# Shaping a minibinder against TsaE

Our target is TsaE, a bacterial protein that helps make the tRNA modification threonylcarbamoyladenosine. The site combines an exposed strand, its neighbouring loops and an acidic helical patch with hydrophobic side chains among the charges.

Here is the target: MTIETNNPEETIELGKRLGLGLTKGTIIGFFGDLGSGKTTMIKGIAQGLGVKDLVKSPSFVVVTEYQGKFPVYHIDLYRINKPDELLEIGFFDYLYGDGVSLVEWAERAGNLLPDNAVKIKIEIINHNQRRITITNLSQPL

And here is our starting binder, 64 residues long: RRRRFRFRYLRRYRRLMRIIRRLRRRFREAGGESYVIQIDRRFNITFTYYDDNGRYYSEPYEPV

The predicted pose of the binder on its target:
Amino acid sequence: MTIETNNPEETIELGKRLGLGLTKGTIIGFFGDLGSGKTTMIKGIAQGLGVKDLVKSPSFVVVTEYQGKFPVYHIDLYRINKPDELLEIGFFDYLYGDGVSLVEWAERAGNLLPDNAVKIKIEIINHNQRRITITNLSQPL
Amino acid sequence: RRRRFRFRYLRRYRRLMRIIRRLRRRFREAGGESYVIQIDRRFNITFTYYDDNGRYYSEPYEPV
Repeated sequence: MTIETNNPEETIELGKRLGLGLTKGTIIGFFGDLGSGKTTMIKGIAQGLGVKDLVKSPSFVVVTEYQGKFPVYHIDLYRINKPDELLEIGFFDYLYGDGVSLVEWAERAGNLLPDNAVKIKIEIINHNQRRITITNLSQPL
Repeated sequence: RRRRFRFRYLRRYRRLMRIIRRLRRRFREAGGESYVIQIDRRFNITFTYYDDNGRYYSEPYEPV
């Protein structure tokens, strides 16, 4: 499905709606250029899953684990260079664990991201507008 | 029958998971409601939690 948003607040609200419907074991890969709104939508999804506490994410952090209605794993692959780094940090334990995995810069996971993962592509239309394409979502928003 | 190279990363992984499981368990046993665990690219662990009054605590952890 494809949805357009006109500002960051709409992207957060879309994320919240998506998060409310997610179930344990859901894996979401995020794709889009720097500044497209991946982290903004991830924050919305975490809020929809009941995460209450925001922390600053230092630039070298790879995994942030939150407590929502079940665990929420924000996995940021921006600085990952080699597949072995994913194995050492326990990537598969997060993906196949008892929570929801939100994989930012998911193209860096290559074939380690399962083909049936939910995929969210965020395109910059202009400085305010985003086009968000969601594939493999098991239920409509 | 030694598996030399394909388990090299498993030692660091196992140590990391042991620390995280211990932190999760201790926090639940203390009645904590909310925490955040962050792991950086060098395997440094930060455990952040809030008390009932919203006060924030952050502790760095390193594998021992």

All the structures and outcomes we discuss are computed predictions; none comes from an experiment. Each candidate is made from the best design so far, the reference, and compared with it. Residues belong to the binder unless I assign them to the target.

## The binder's helix and sheet

Given Y9F and Y13L, the model expects diminished binding. Phe9 keeps the helix's contacts with target Leu87 and Glu88, but Leu13 loses touch with target Glu88 and cannot reproduce tyrosine's hydrogen bond to target Asp93. Arg12 also loses its salt bridge. Position 13 is the likelier culprit, though the mutations come together.

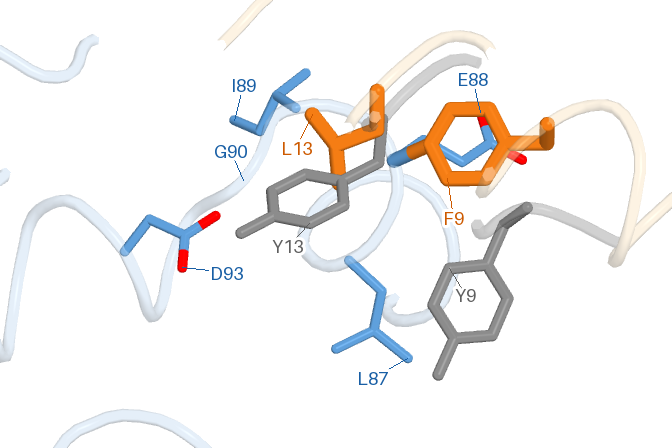
Y13L and Y9F near target Leu87, Glu88 and Asp93, with old side chains gray, new ones orange and target residues blue. Throughout, dashed lines are the polar contacts of just the one model drawn; the text goes by what most predictions agree on, which may be fewer bonds.

What R24H, V36I and Y50V produce is weaker predicted binding. On the helix, His24 replaces a salt bridge to target Glu65 with a hydrogen bond. In the sheet, Ile36 keeps valine's partners, while Val50 hardly reaches target Asp53, where tyrosine rested. Either the lost charge or the lost ring could matter.

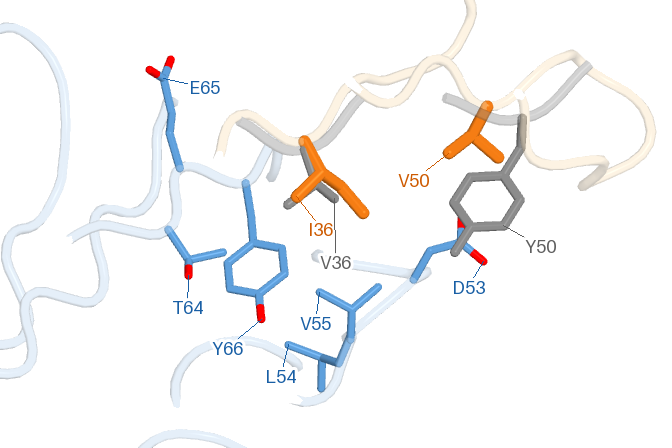
V36I and Y50V beside target Asp53, Val55 and Tyr66.

Note that Y9N with D40M is expected to weaken the complex greatly. In the reference, Tyr9 lies against target Leu87 and Glu88, and Asp40 against target Phe60. This candidate cannot be placed reliably, so we have no new contacts to interpret.

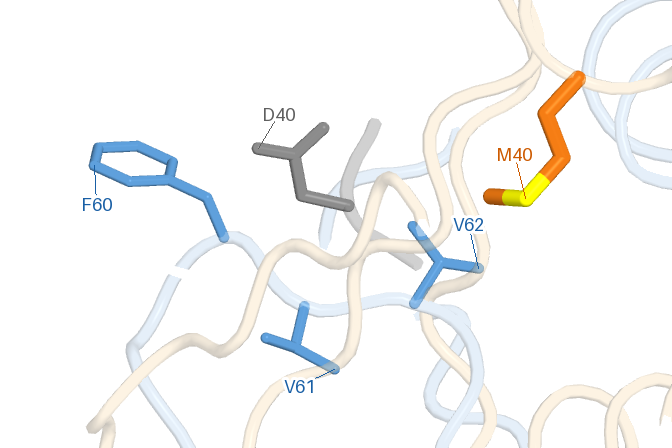
D40M near target Phe60, Val61 and Val62, with the candidate laid onto the reference's pose.

## The loops and their neighbours

Given R41L and F43H, the model expects improved binding. Loop residue Arg41 gives up hydrogen bonds to the backbone of target Phe60 and Arg79, and a salt bridge to target Glu85. Leucine instead nestles against target Val62 and Glu85. On the second strand, His43 retains contact with target Glu88 but not Ile89. Perhaps a compact hydrophobic residue suits this loop, though neither mutation is isolated. We carry both forward.

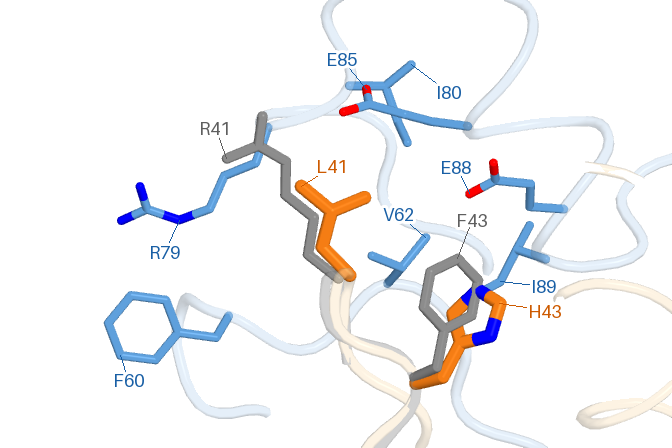
R41L and F43H among target Val62, Arg79, Glu85 and Glu88.

R1Y and R6E produce essentially unaltered predicted binding. These positions, at the chain's tip and early in the helix, make no lasting target contact before or after. The reference stays.

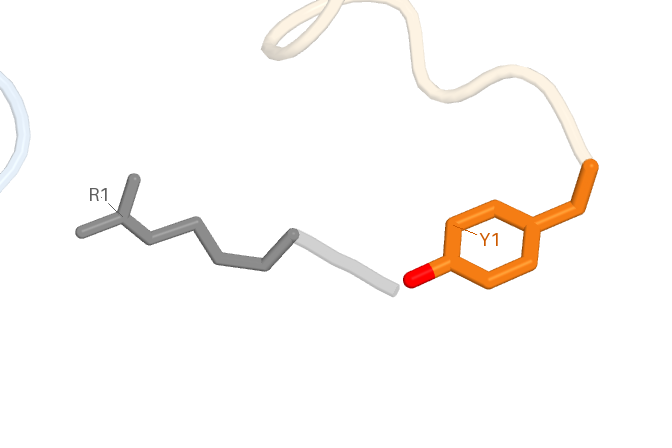
R1Y, with the old binder laid onto the new pose and no target residue close enough to draw.

Y35M is expected to leave the complex about as stable as before. The loop tyrosine touches and hydrogen-bonds to target Gln67; methionine bonds to it through the backbone and leans on target Glu65. That looks like an even trade, and we keep tyrosine.

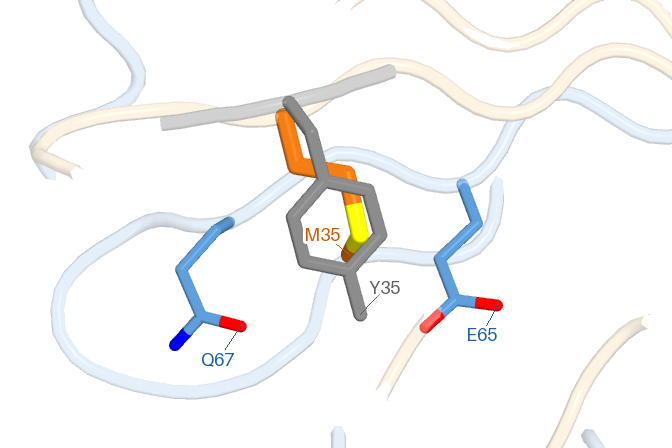
Y35M beside target Glu65 and Gln67.

## Around target Ile89

Given Y13V and I39M, we would expect diminished binding. Met39 preserves the first strand's backbone pairing and its contacts with target Val63 and Ile89. Val13, however, loses target Gly90 and Asp93, again suggesting that tyrosine's reach and hydroxyl are useful.

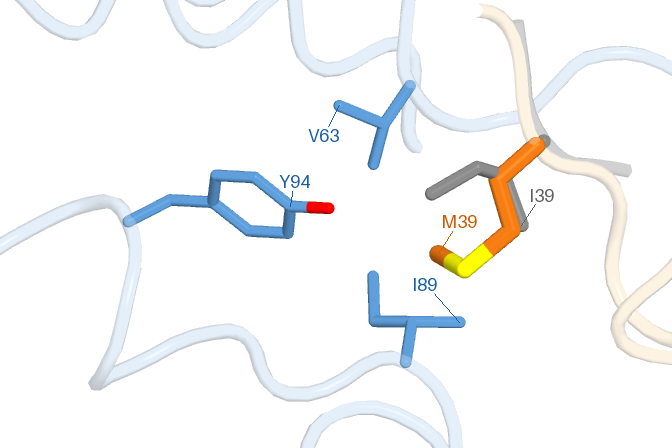
I39M near target Val63, Ile89 and Tyr94.

What R1E and Y56L produce is about the same predicted affinity, so neither is kept. Neither the chain's tip nor position 56, on the third strand, steadily engages the target in either design.

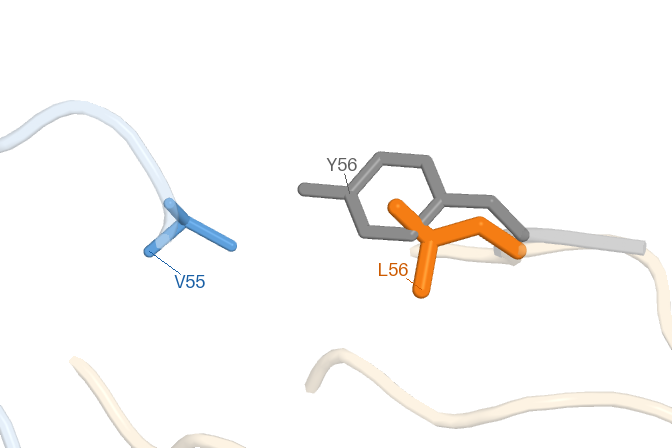
Y56L near target Val55.

L16E, I20M and Y50H are expected to weaken the complex sharply. Leu16 rests against target Ile89, whereas Glu16 finds no steady partner. Met20 remains marginal, and His50 keeps tyrosine's interactions with target Asp53. A plausible cause is swapping a hydrophobic contact for a negative charge beside an acidic patch.

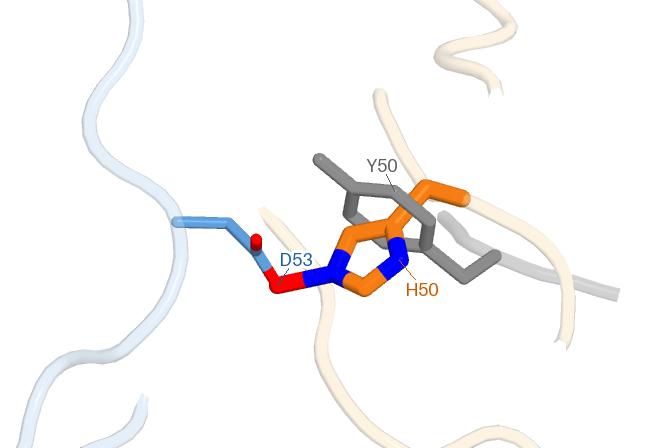
Y50H beside target Asp53.

Given L16I, R24Q and D40H, the model expects greatly diminished binding. The original residues meet target Ile89, Glu65 and Phe60, respectively, and neutral glutamine cannot form arginine's salt bridge. With no dependable structure for this candidate, we cannot divide the blame.

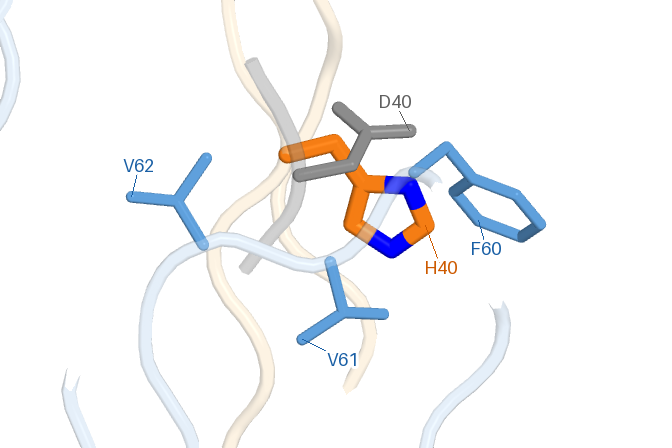
D40H near target Phe60, Val61 and Val62.

I20L, S34N and I39T produce tighter predicted binding. Thr39 keeps the backbone hydrogen bonds to target Val62 and Val63 and still touches target Ile89, but loses isoleucine's packing against target Val63. Leu20 only grazes the target, as isoleucine did, and Asn34 lacks serine's hydrogen bond to target Asp53 in this structure. The contacts do not explain the gain. All three mutations enter the reference.

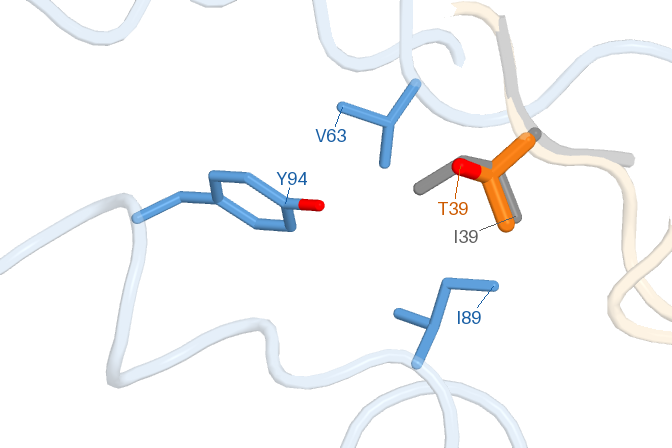
I39T near target Val63, Ile89 and Tyr94.

Note that Y9K, T39Y and H43S are expected to weaken the complex severely. Lys9 adds a salt bridge to target Glu88, and Tyr39 adds hydrogen bonds to target Ile89 and Tyr94. Yet Ser43 disengages, Arg12 and Tyr13 lose their packing against target Glu88, and Leu41 leaves target Glu85. Perhaps the bulky Tyr39 displaces its neighbours; new bonds alone do not make a better design.

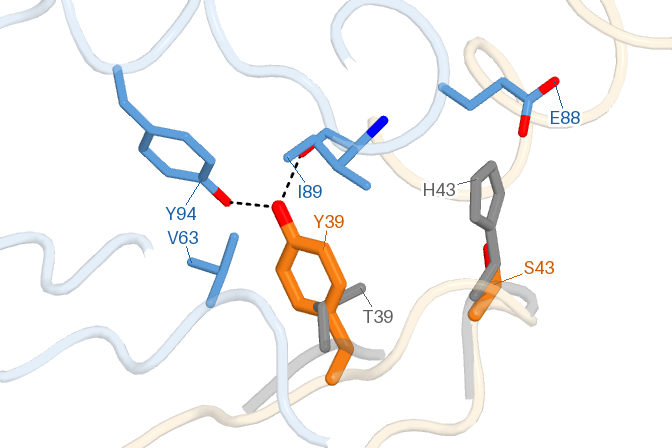
T39Y and H43S among target Val63, Glu88, Ile89 and Tyr94.

## The sheet facing target Val55

Given Y56Q, the model expects improved binding. Tyr56 has no steady partner, and the smaller, polar glutamine merely brushes target Val55. This mutation earns the credit alone, although the contacts offer little explanation. We carry it forward.

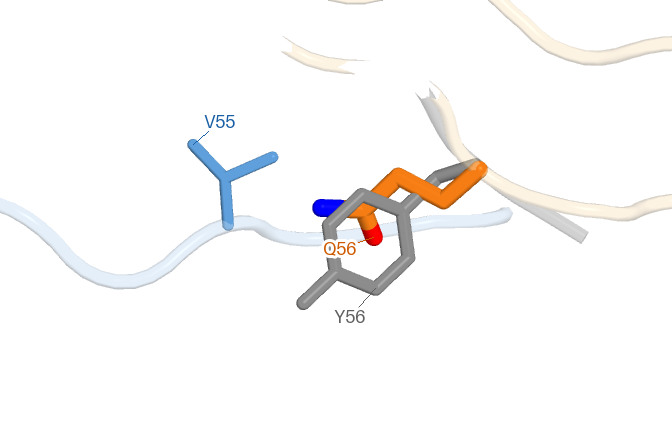
Y56Q near target Val55.

What V36R produces is weaker predicted binding. Arginine keeps valine's contacts with target Val55 and Tyr66, reaches target Thr64 and forms a salt bridge with target Asp53. But the hydrogen bond that Asn34 makes to that aspartate in the current reference disappears, as does some helix packing against target Glu88. The longer side chain may disturb the overall fit.

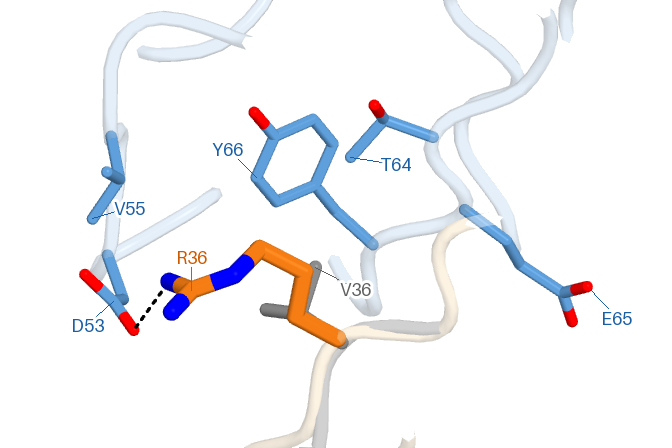
V36R among target Asp53, Val55, Thr64 and Tyr66.

Y13V, Q38Y and L41A are expected to weaken the complex greatly. Together they shorten the side chains facing target Asp93 and Val62 and put a ring where Gln38 hydrogen-bonds to the backbone of target Lys56. No trustworthy arrangement emerges, so their separate effects remain unknown.

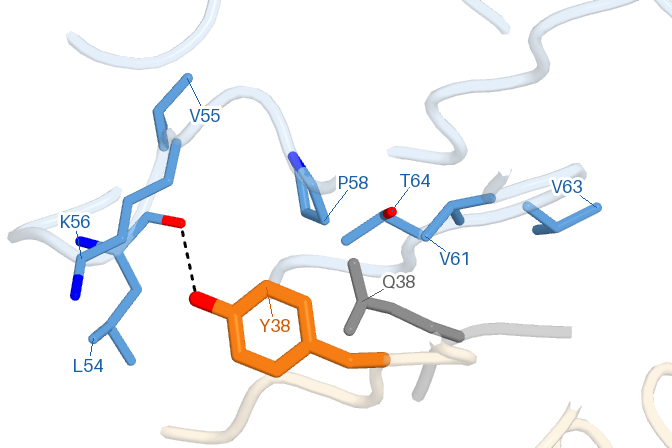
Q38Y near target Val55, Lys56, Val61 and Thr64.

Given Q38W alone, we would expect diminished binding. Tryptophan extends this strand position's contacts to target Ser57 and Pro58 but loses the hydrogen bond to target Lys56. Nearby, Val36 loses target Val55, and Asp40 loses target Phe60. A slender hydrogen-bonding amide seems to fit better than a broad ring.

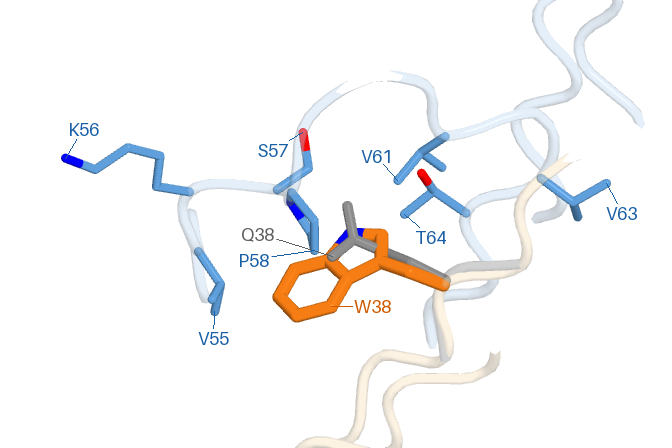
Q38W among target Val55, Lys56, Ser57 and Pro58.

## The helix facing target Glu65 and Ile89

R24V produces much weaker predicted binding. Arginine lies along target Glu65 and forms a salt bridge with it; short, uncharged valine does neither. Arg21 picks up the bridge, but Tyr9 and Arg12 lose target Glu88. This suggests that Arg24 helps position the whole helix.

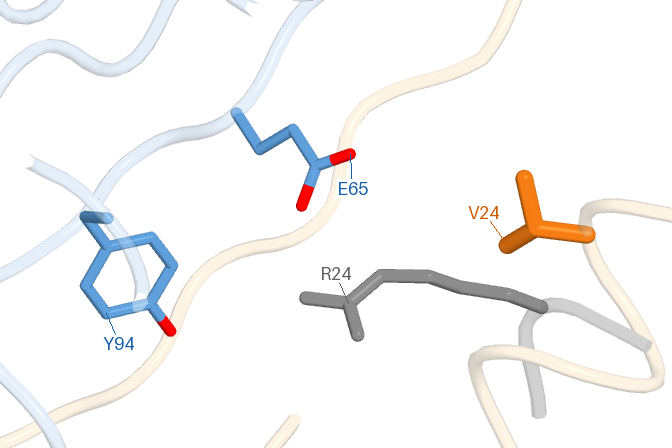
R24V near target Glu65 and Tyr94.

L16I with E33A is expected to weaken the complex. Isoleucine, branched closer to the backbone, only skims target Ile89 where leucine sat against it, and Thr39 loses that partner too. Ala33 removes just a faint loop contact with target Gln67. Shape at position 16 is therefore the likelier explanation, though it is not isolated.

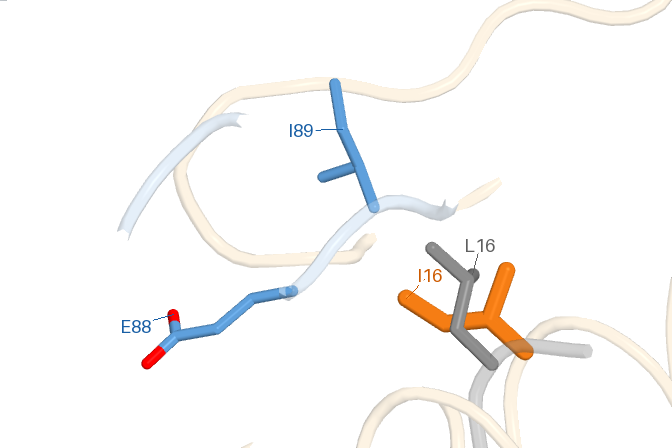
L16I beside target Glu88 and Ile89.

## The whole interface

The best design carries R41L, F43H, I20L, S34N, I39T and Y56Q. It is predicted to bind far better than the start, with a confidently modelled interface.

Here is its sequence: RRRRFRFRYLRRYRRLMRILRRLRRRFREAGGENYVIQTDLRHNITFTYYDDNGRQYSEPYEPV

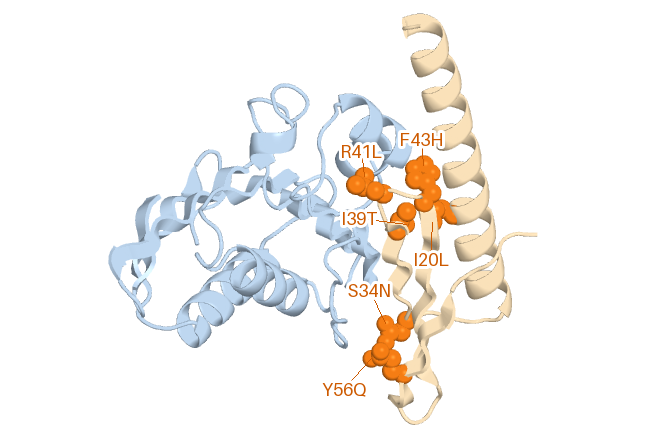
The final complex, with the target pale blue, the binder pale orange and side chains that differ from the start as orange spheres.

So what does TsaE want? The predictions favor a strand whose backbone pairs with target Val62, Val63 and Glu65 through Thr39 and Ile37. Along it, they favor modest side chains: valine at 36, a hydrogen-bonding glutamine at 38 and threonine at 39. Leu41 and His43 continue the surface toward target Glu85 and Glu88, while Tyr50 covers target Asp53. Glutamine is preferred to tyrosine at 56; the other retained mutations are supported only as groups.

On the helix, the clearest preference is a long, positive side chain at 24 for target Glu65. The predictions also point to leucine at 16 for target Ile89, tyrosine at 13 for target Asp93, and Tyr9 and Arg12 around target Glu88. They argue against shortening these helix anchors, putting an acid at 16 or crowding strand positions 36, 38 and 39, even when a larger side chain gains contacts of its own.